The target is a DUF1870 family protein from Mobiluncus mulieris.

Target sequence: MTPLEFQAIRQIIGYSVKELADYLGANPSSITRWSSEETPIPTRIETATNTLLQKFIAGVAVAAAGRLPVATTAIEYEPLAEKISAQLGFPVPWFTYRALIGAGMLRLVSAAPIF

Starting nanobody, numbered sequentially along the chain: QVQLVESGGGLVQAGGSLRLSCAASGRTDITYVTGWFRQAPGKEREFVAAIREDDDSTYYADSVKGRFTISRDNAKNTVYLQMNSLKPEDTAVYYCAASLVGLSDLRKSYLYDYWGQGTQVTVSS

Predicted starting complex, target first:
Amino acid sequence: MTPLEFQAIRQIIGYSVKELADYLGANPSSITRWSSEETPIPTRIETATNTLLQKFIAGVAVAAAGRLPVATTAIEYEPLAEKISAQLGFPVPWFTYRALIGAGMLRLVSAAPIF
Amino acid sequence: QVQLVESGGGLVQAGGSLRLSCAASGRTDITYVTGWFRQAPGKEREFVAAIREDDDSTYYADSVKGRFTISRDNAKNTVYLQMNSLKPEDTAVYYCAASLVGLSDLRKSYLYDYWGQGTQVTVSS
């Protein structure tokens, strides 16, 4: 996994540096170094990041099928976050929920899988 | 990927002790957290305890604090749950689980990627 790929995965999923650091059990400074510096990405981090991406991709299919609870604002989403995270098998903050909806719409207008 | 095998369950009288073991095999170099969950008949699976691989930090459900101790043997890829002062309400199937991920809420079963098949613990009065 390249630094560009690591950064792109975080941005596609809609995680902040802090949210990804919390997920991976790493310091936020490590996220920054793996994304933009020639610091090797540890095997555990690479595997966990790829696993997170696969969970996100599965979540996109759920969104495309109309199987996610509907929320139009962050306030409406807040009480749903735990239920949706449990449904999808990873933490889904507001920006990640919006990324799932957007990628779900892209999948519906395209014949090919997003990733 | 990672396989987990629980052992050490059984029948014990209230006030007694048991030690559960969780032996990990396969790609154990990628796990970050090992935890114990339990499920009593007709109840939801609940968090019991967890240990982090990097610093051996431990976490416990309030219902088991002071009675249960989680520990890890680095050389054997094995995590232990020492259960003391057992009560009838501790009766459950105990599951070992492992996670690739770190500081999100360790009590959330959906964060654990690998699961054992469980070992029965029965505490008689």

All structures and binding effects here are inferred by computation, not observed in an experiment.

Round 1 mutates the binder's Gly102 to Val, in CDR3. Taken alone, this variant is predicted to bind less tightly than the starting design. Gly102 only grazes the target's Asp22, Tyr23, Leu24 and Gly25, and with Val the model finds no reliable placement for the binder. A branched side chain may restrict the loop where it passes the end of this target helix.

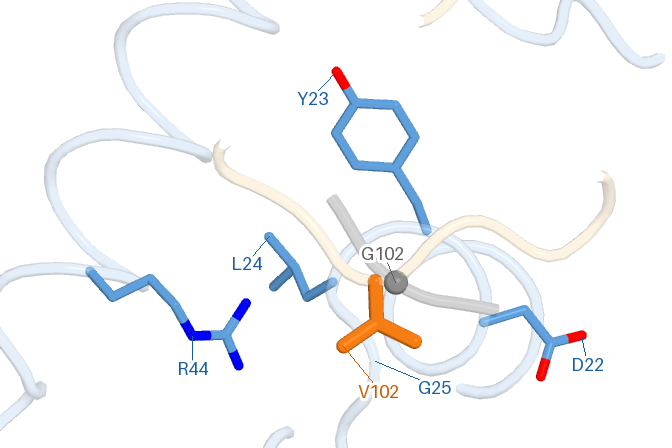
Gly102 to Val, laid onto the earlier pose near target Asp22 to Gly25 and Arg44, with the old side chain gray, the new one orange and target residues blue. Each close-up shows one of several predicted models, with close polar atoms joined by dashes; only those that persist from model to model count as bonds in the text.

Round 2 tries Arg107 to Ser, also in CDR3. Judged against the starting design, it diminishes predicted binding. Arg107 has no consistent contact with the target, so the contacts don't explain why the docking becomes uncertain with Ser.

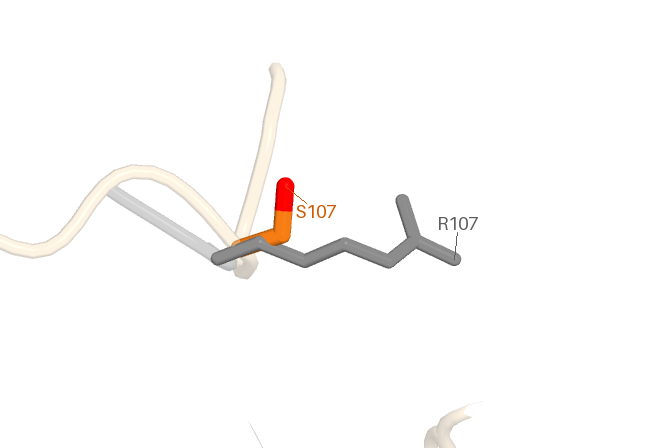
Arg107 to Ser, with no target residue close enough to draw.

In round 3, swapping CDR3's Lys108 to Leu is expected to leave a weaker binder. Lys108 lies against the target's Glu82 and forms a salt bridge with it. Leucine cannot pair with a carboxylate, which probably explains why the variant has no dependable binding position.

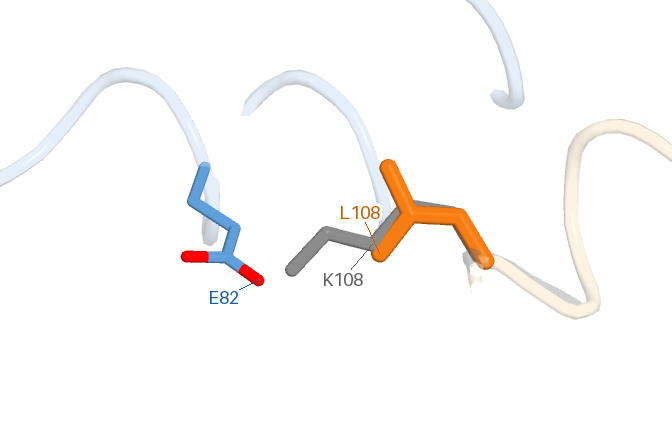
Lys108 to Leu, beside target Glu82.

Round 4 is Gly102 to Thr, and in a word the prediction is worse. As with Val, the light touch on the target's Asp22 to Gly25 gives way to an unsettled complex. Thr is a polar counterpart of Val, so shape seems more to blame than hydrophobicity.

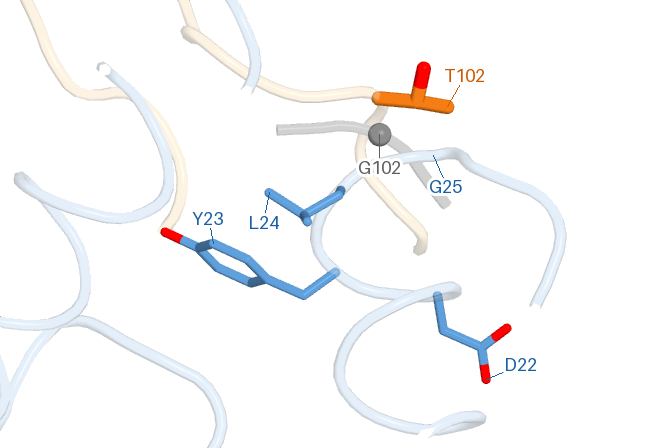
Gly102 to Thr, near target Asp22, Tyr23, Leu24 and Gly25.

If the binder takes on Leu100 to Asn in round 5, its modelled engagement will likely be impaired. This CDR3 leucine hydrogen bonds through its backbone to the target's Arg44 and rests on Thr47, Ala48 and Thr51. Polar Asn is probably a poor match for that methyl-rich helix face, and no convincing arrangement emerges.

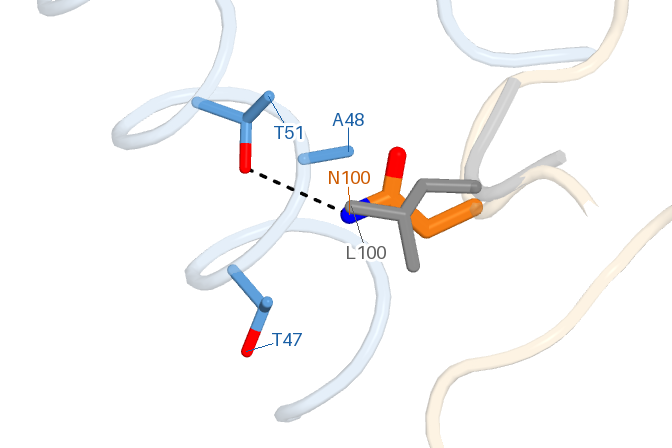
Leu100 to Asn, facing target Thr47, Ala48 and Thr51.

With Val101 to Phe in round 6, predicted binding worsens. Val101, the next CDR3 residue, sits against the target's Tyr23. An aromatic ring might seem a natural partner for tyrosine, but the model cannot place this variant with confidence, perhaps because the space is too tight.

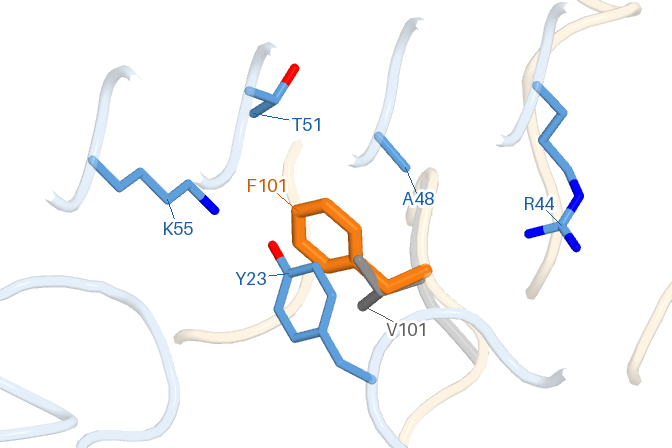
Val101 to Phe, among target Tyr23, Arg44, Ala48, Thr51 and Lys55.

Round 7 moves to CDR1 with Ile30 to Trp. This variant may well bind less tightly, according to the model. Ile30 leans on the target's Thr47, and the much bulkier indole may not fit against that helix, since the docking is again unreliable. The starting sequence remains the working design.

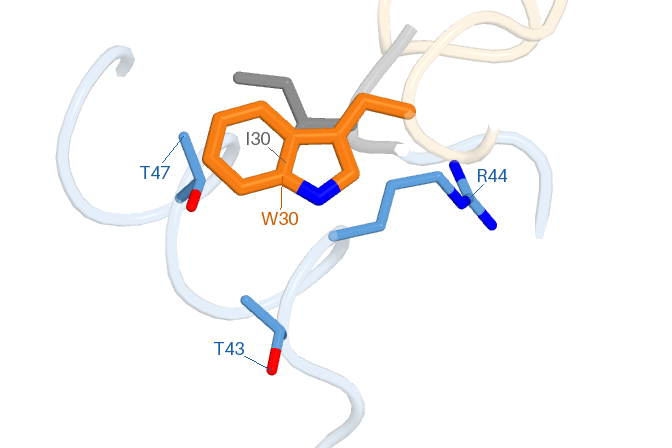
Ile30 to Trp, near target Thr43, Arg44 and Thr47.

Round 8 makes Leu103 to Gly in CDR3. Judged against the working design, it confers a large improvement in predicted binding. Leu103 only brushes the target's Asp22 and Tyr23, whereas Gly103 forms a backbone-to-backbone hydrogen bond with Asp22. The binder also gains packing elsewhere, with Ile30 on the target's Arg44, Tyr110 on Pro91 and Leu111 on Tyr23. Glycine's flexibility and lack of bulk probably let the loop settle closer. This becomes the working design.

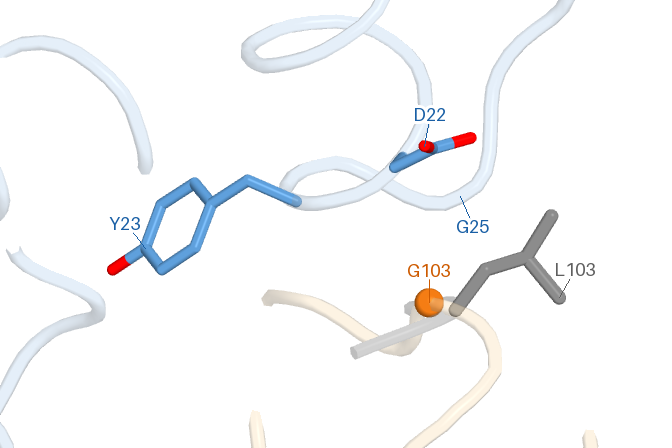
Leu103 to Gly, beside target Asp22, Tyr23 and Gly25.

In round 9, swapping Asp105 to Tyr in CDR3 is expected to give a stronger binder. Asp105 makes no lasting contact, while Tyr105 lies against the target's Pro91, a common pairing of aromatic and proline rings. The binder's Ser104 also gains backbone and side-chain hydrogen bonds to the target's Asp22. These gains seem to outweigh the binder's Ile30 leaving Thr47 and its Leu111 leaving Pro91. Tyr105 joins Gly103 in the working design.

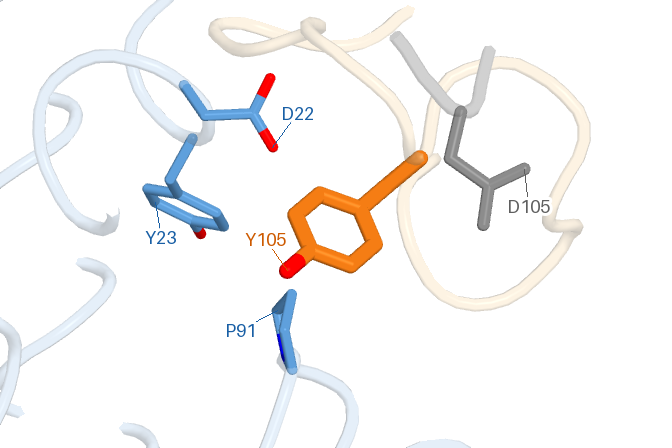
Asp105 to Tyr, with target Asp22, Tyr23 and Pro91.

Round 10 is Leu111 to Ile, further along CDR3, and I'd sum up the prediction as better. Leu111 packs against the target's Tyr23, yet Ile111 only skims Tyr23 and Pro91, so the contacts don't account for the gain. Ile111 is carried forward in the working design.

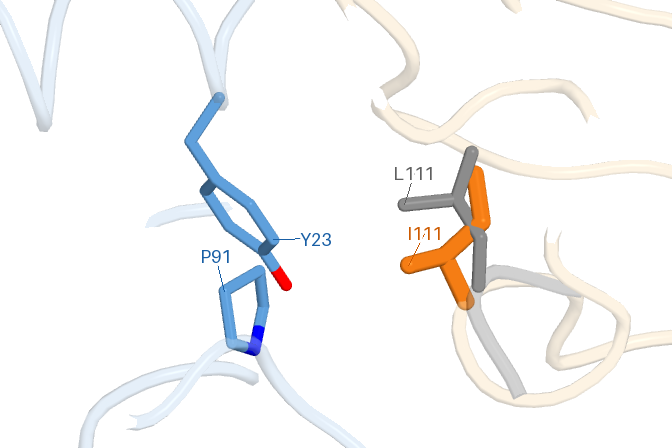
Leu111 to Ile, near target Tyr23 and Pro91.

If the binder takes on Ser109 to Ala in round 11, its computed engagement will likely be preserved. Neither side chain at this CDR3 position contacts the target consistently, so the hydroxyl looks dispensable. The working design keeps Ser.

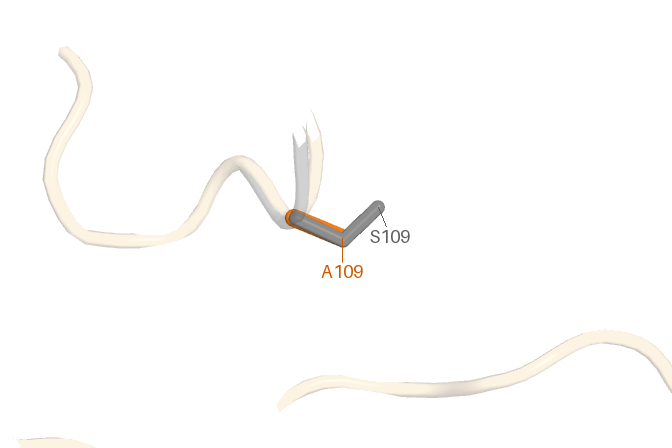
Ser109 to Ala, with no target residue in drawing range.

With Leu106 to Tyr in round 12, predicted binding roughly holds. This CDR3 position is right next to Tyr105, but neither Leu nor Tyr finds a steady partner on the target. The mutation is not kept.

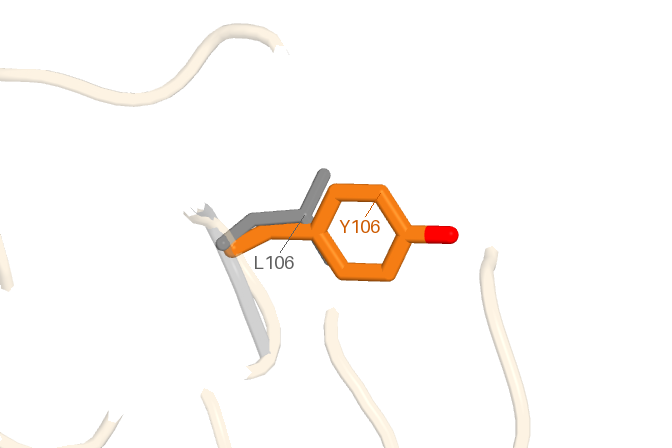
Leu106 to Tyr, with no target residue near enough to show.

Round 13 returns to CDR1 with Tyr32 to Arg. Taken alone, this variant is predicted to bind far less tightly than the working design. Tyr32 packs against the target's Gly25 and Arg44. Arg32 still touches Arg44, but now two positive charges sit close together. CDR3 also loses backbone hydrogen bonds, from Gly102 to the target's Tyr23 and from Gly103 and Ser104 to Asp22. Repulsion plausibly shifts the binder enough to loosen the neighboring loop, and Tyr32 stays.

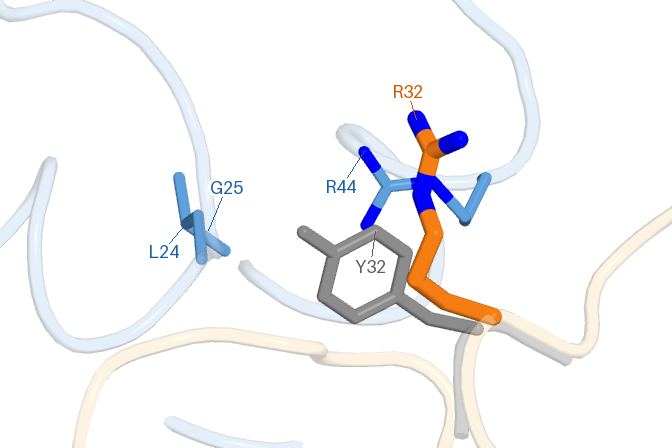
Tyr32 to Arg, near target Leu24, Gly25 and Arg44.

Round 14 tries Val33 to Leu, one step along CDR1. Judged against the working design, it makes no real difference to predicted binding. Neither residue engages the target steadily, and Val is retained.

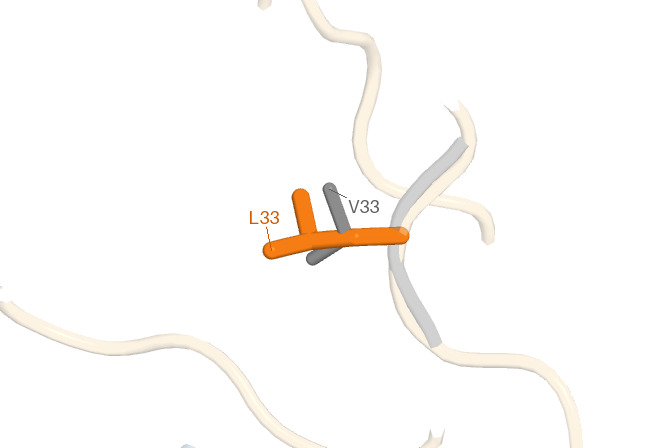
Val33 to Leu, with no target residue close enough to draw.

In round 15, swapping Leu100 to Trp is expected to leave a weaker binder. Trp keeps the backbone hydrogen bond to the target's Arg44 and the packing on Thr47 and Ala48. It also reaches Thr51, and the binder's Ile30 regains Thr47, so the contacts don't explain the decline. Together with the Asn result, this suggests the site prefers a medium-sized aliphatic side chain. Leu100 stays.

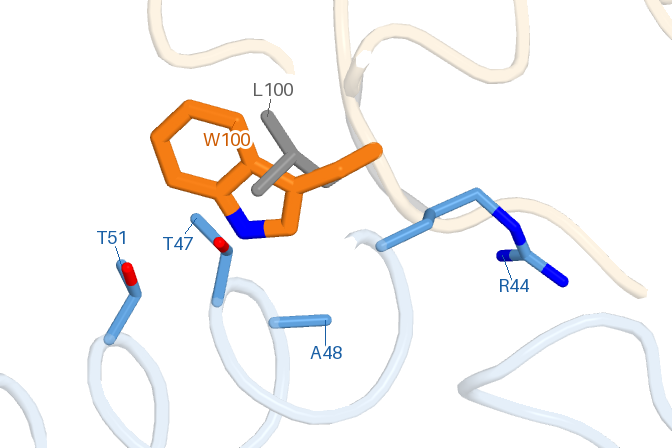
Leu100 to Trp, against target Arg44, Thr47, Ala48 and Thr51.

Round 16 is Tyr110 to Trp in CDR3, and in a word the prediction is neutral. Tyr110 covers the target's Ser85, Ala86, Gly89, Phe90 and Pro91, where a helix runs into a loop. Trp covers the same patch and adds packing and a hydrogen bond with Glu82, while the binder's Ile111 settles onto Tyr23 and Pro91. The extra contacts bring no clear benefit, perhaps because either ring covers the surface well enough. Tyr110 remains.

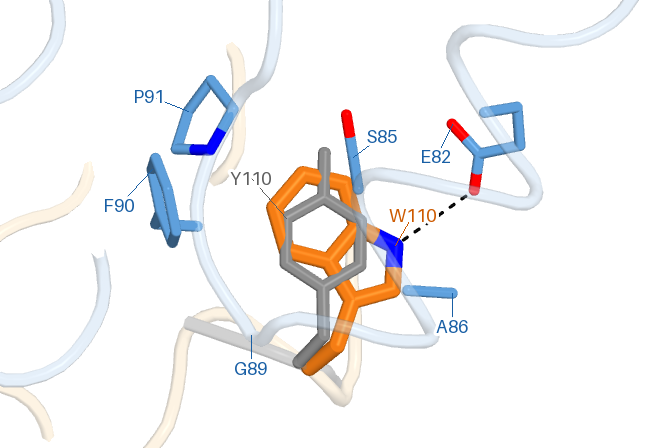
Tyr110 to Trp, over target Glu82, Ser85, Ala86, Gly89, Phe90 and Pro91.

If the binder takes on Gly102 to Leu in round 17, its modelled engagement will likely be severely impaired. In the working design, Gly102 makes a backbone-to-backbone hydrogen bond with the target's Tyr23. Leu102 bonds to Gly25's backbone instead and presses on Arg44. The binder's Ser104 and Tyr105 pick up contacts with Asp22, but its Leu100 loses the Arg44 hydrogen bond and the Thr47 packing, and its Tyr32 leaves Gly25. Val, Thr and Leu all fare worse here, which suggests that a side chain pushes the loop out of position. Gly102 is kept.

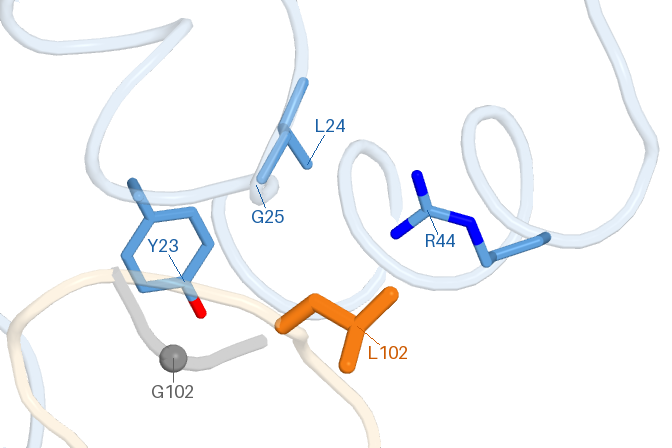
Gly102 to Leu, near target Tyr23, Leu24, Gly25 and Arg44.

With Asp54 to Ser in round 18, predicted binding stays about level. This CDR2 position makes no persistent target contact with either residue, so removing its charge seems to matter little. The working design is unchanged.

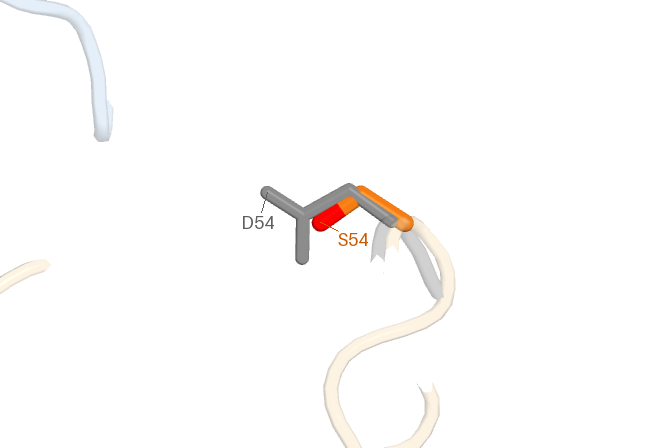
Asp54 to Ser, with no target residue in drawing range.

The best design overall carries Leu103 to Gly, Asp105 to Tyr and Leu111 to Ile. It is predicted to bind far better than the starting nanobody, and its interface is modelled with confidence.

Final sequence: QVQLVESGGGLVQAGGSLRLSCAASGRTDITYVTGWFRQAPGKEREFVAAIREDDDSTYYADSVKGRFTISRDNAKNTVYLQMNSLKPEDTAVYYCAASLVGGSYLRKSYIYDYWGQGTQVTVSS

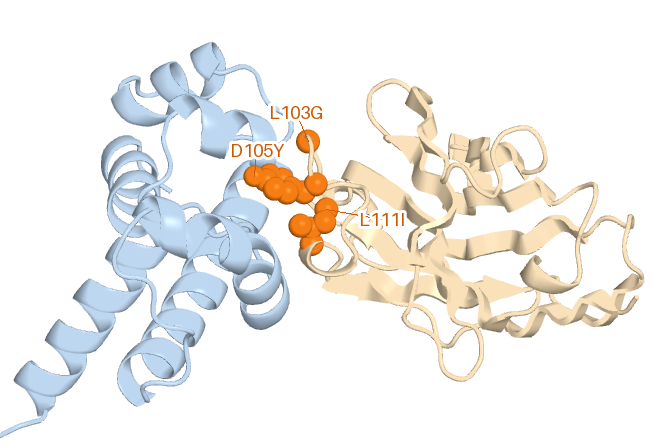
The whole final complex, with the target pale blue, the binder pale orange and side chains that differ from the start shown as orange spheres.

The predictions favor a binder whose CDR3 lays its backbone close against the target's Asp22 and Tyr23. That calls for glycine at binder positions 102 and 103, with Ser104 adding hydrogen bonds to Asp22. Just before this stretch, moderate aliphatic side chains do best: Leu100 on the target's Thr47 and Ala48, and Val101 on Tyr23 and Leu24. From CDR1, Ile30 and the uncharged ring of Tyr32 rest against the target's Arg44.

Around the target's Pro91, the predictions favor aromatic rings, with Tyr at binder position 105 and either Tyr or Trp at 110. Ile is preferred to Leu at 111, for reasons the contacts don't reveal. The binder's Lys108 pairs with the target's Glu82, and its Asp113 with Lys55, though only the first of these salt bridges is tested by mutation.

The changes to avoid, going by the predictions, are a side chain at binder position 102, a positive charge facing the target's Arg44, large aromatics at 30, 100 or 101, a polar residue at 100 and loss of the charge at 108. Arg107 also seems worth keeping despite having no steady contact, while positions 33, 54, 106 and 109 tolerate the mutations tried. Extra contacts alone do not reliably improve predicted binding to this target, and the largest gain comes from removing a side chain.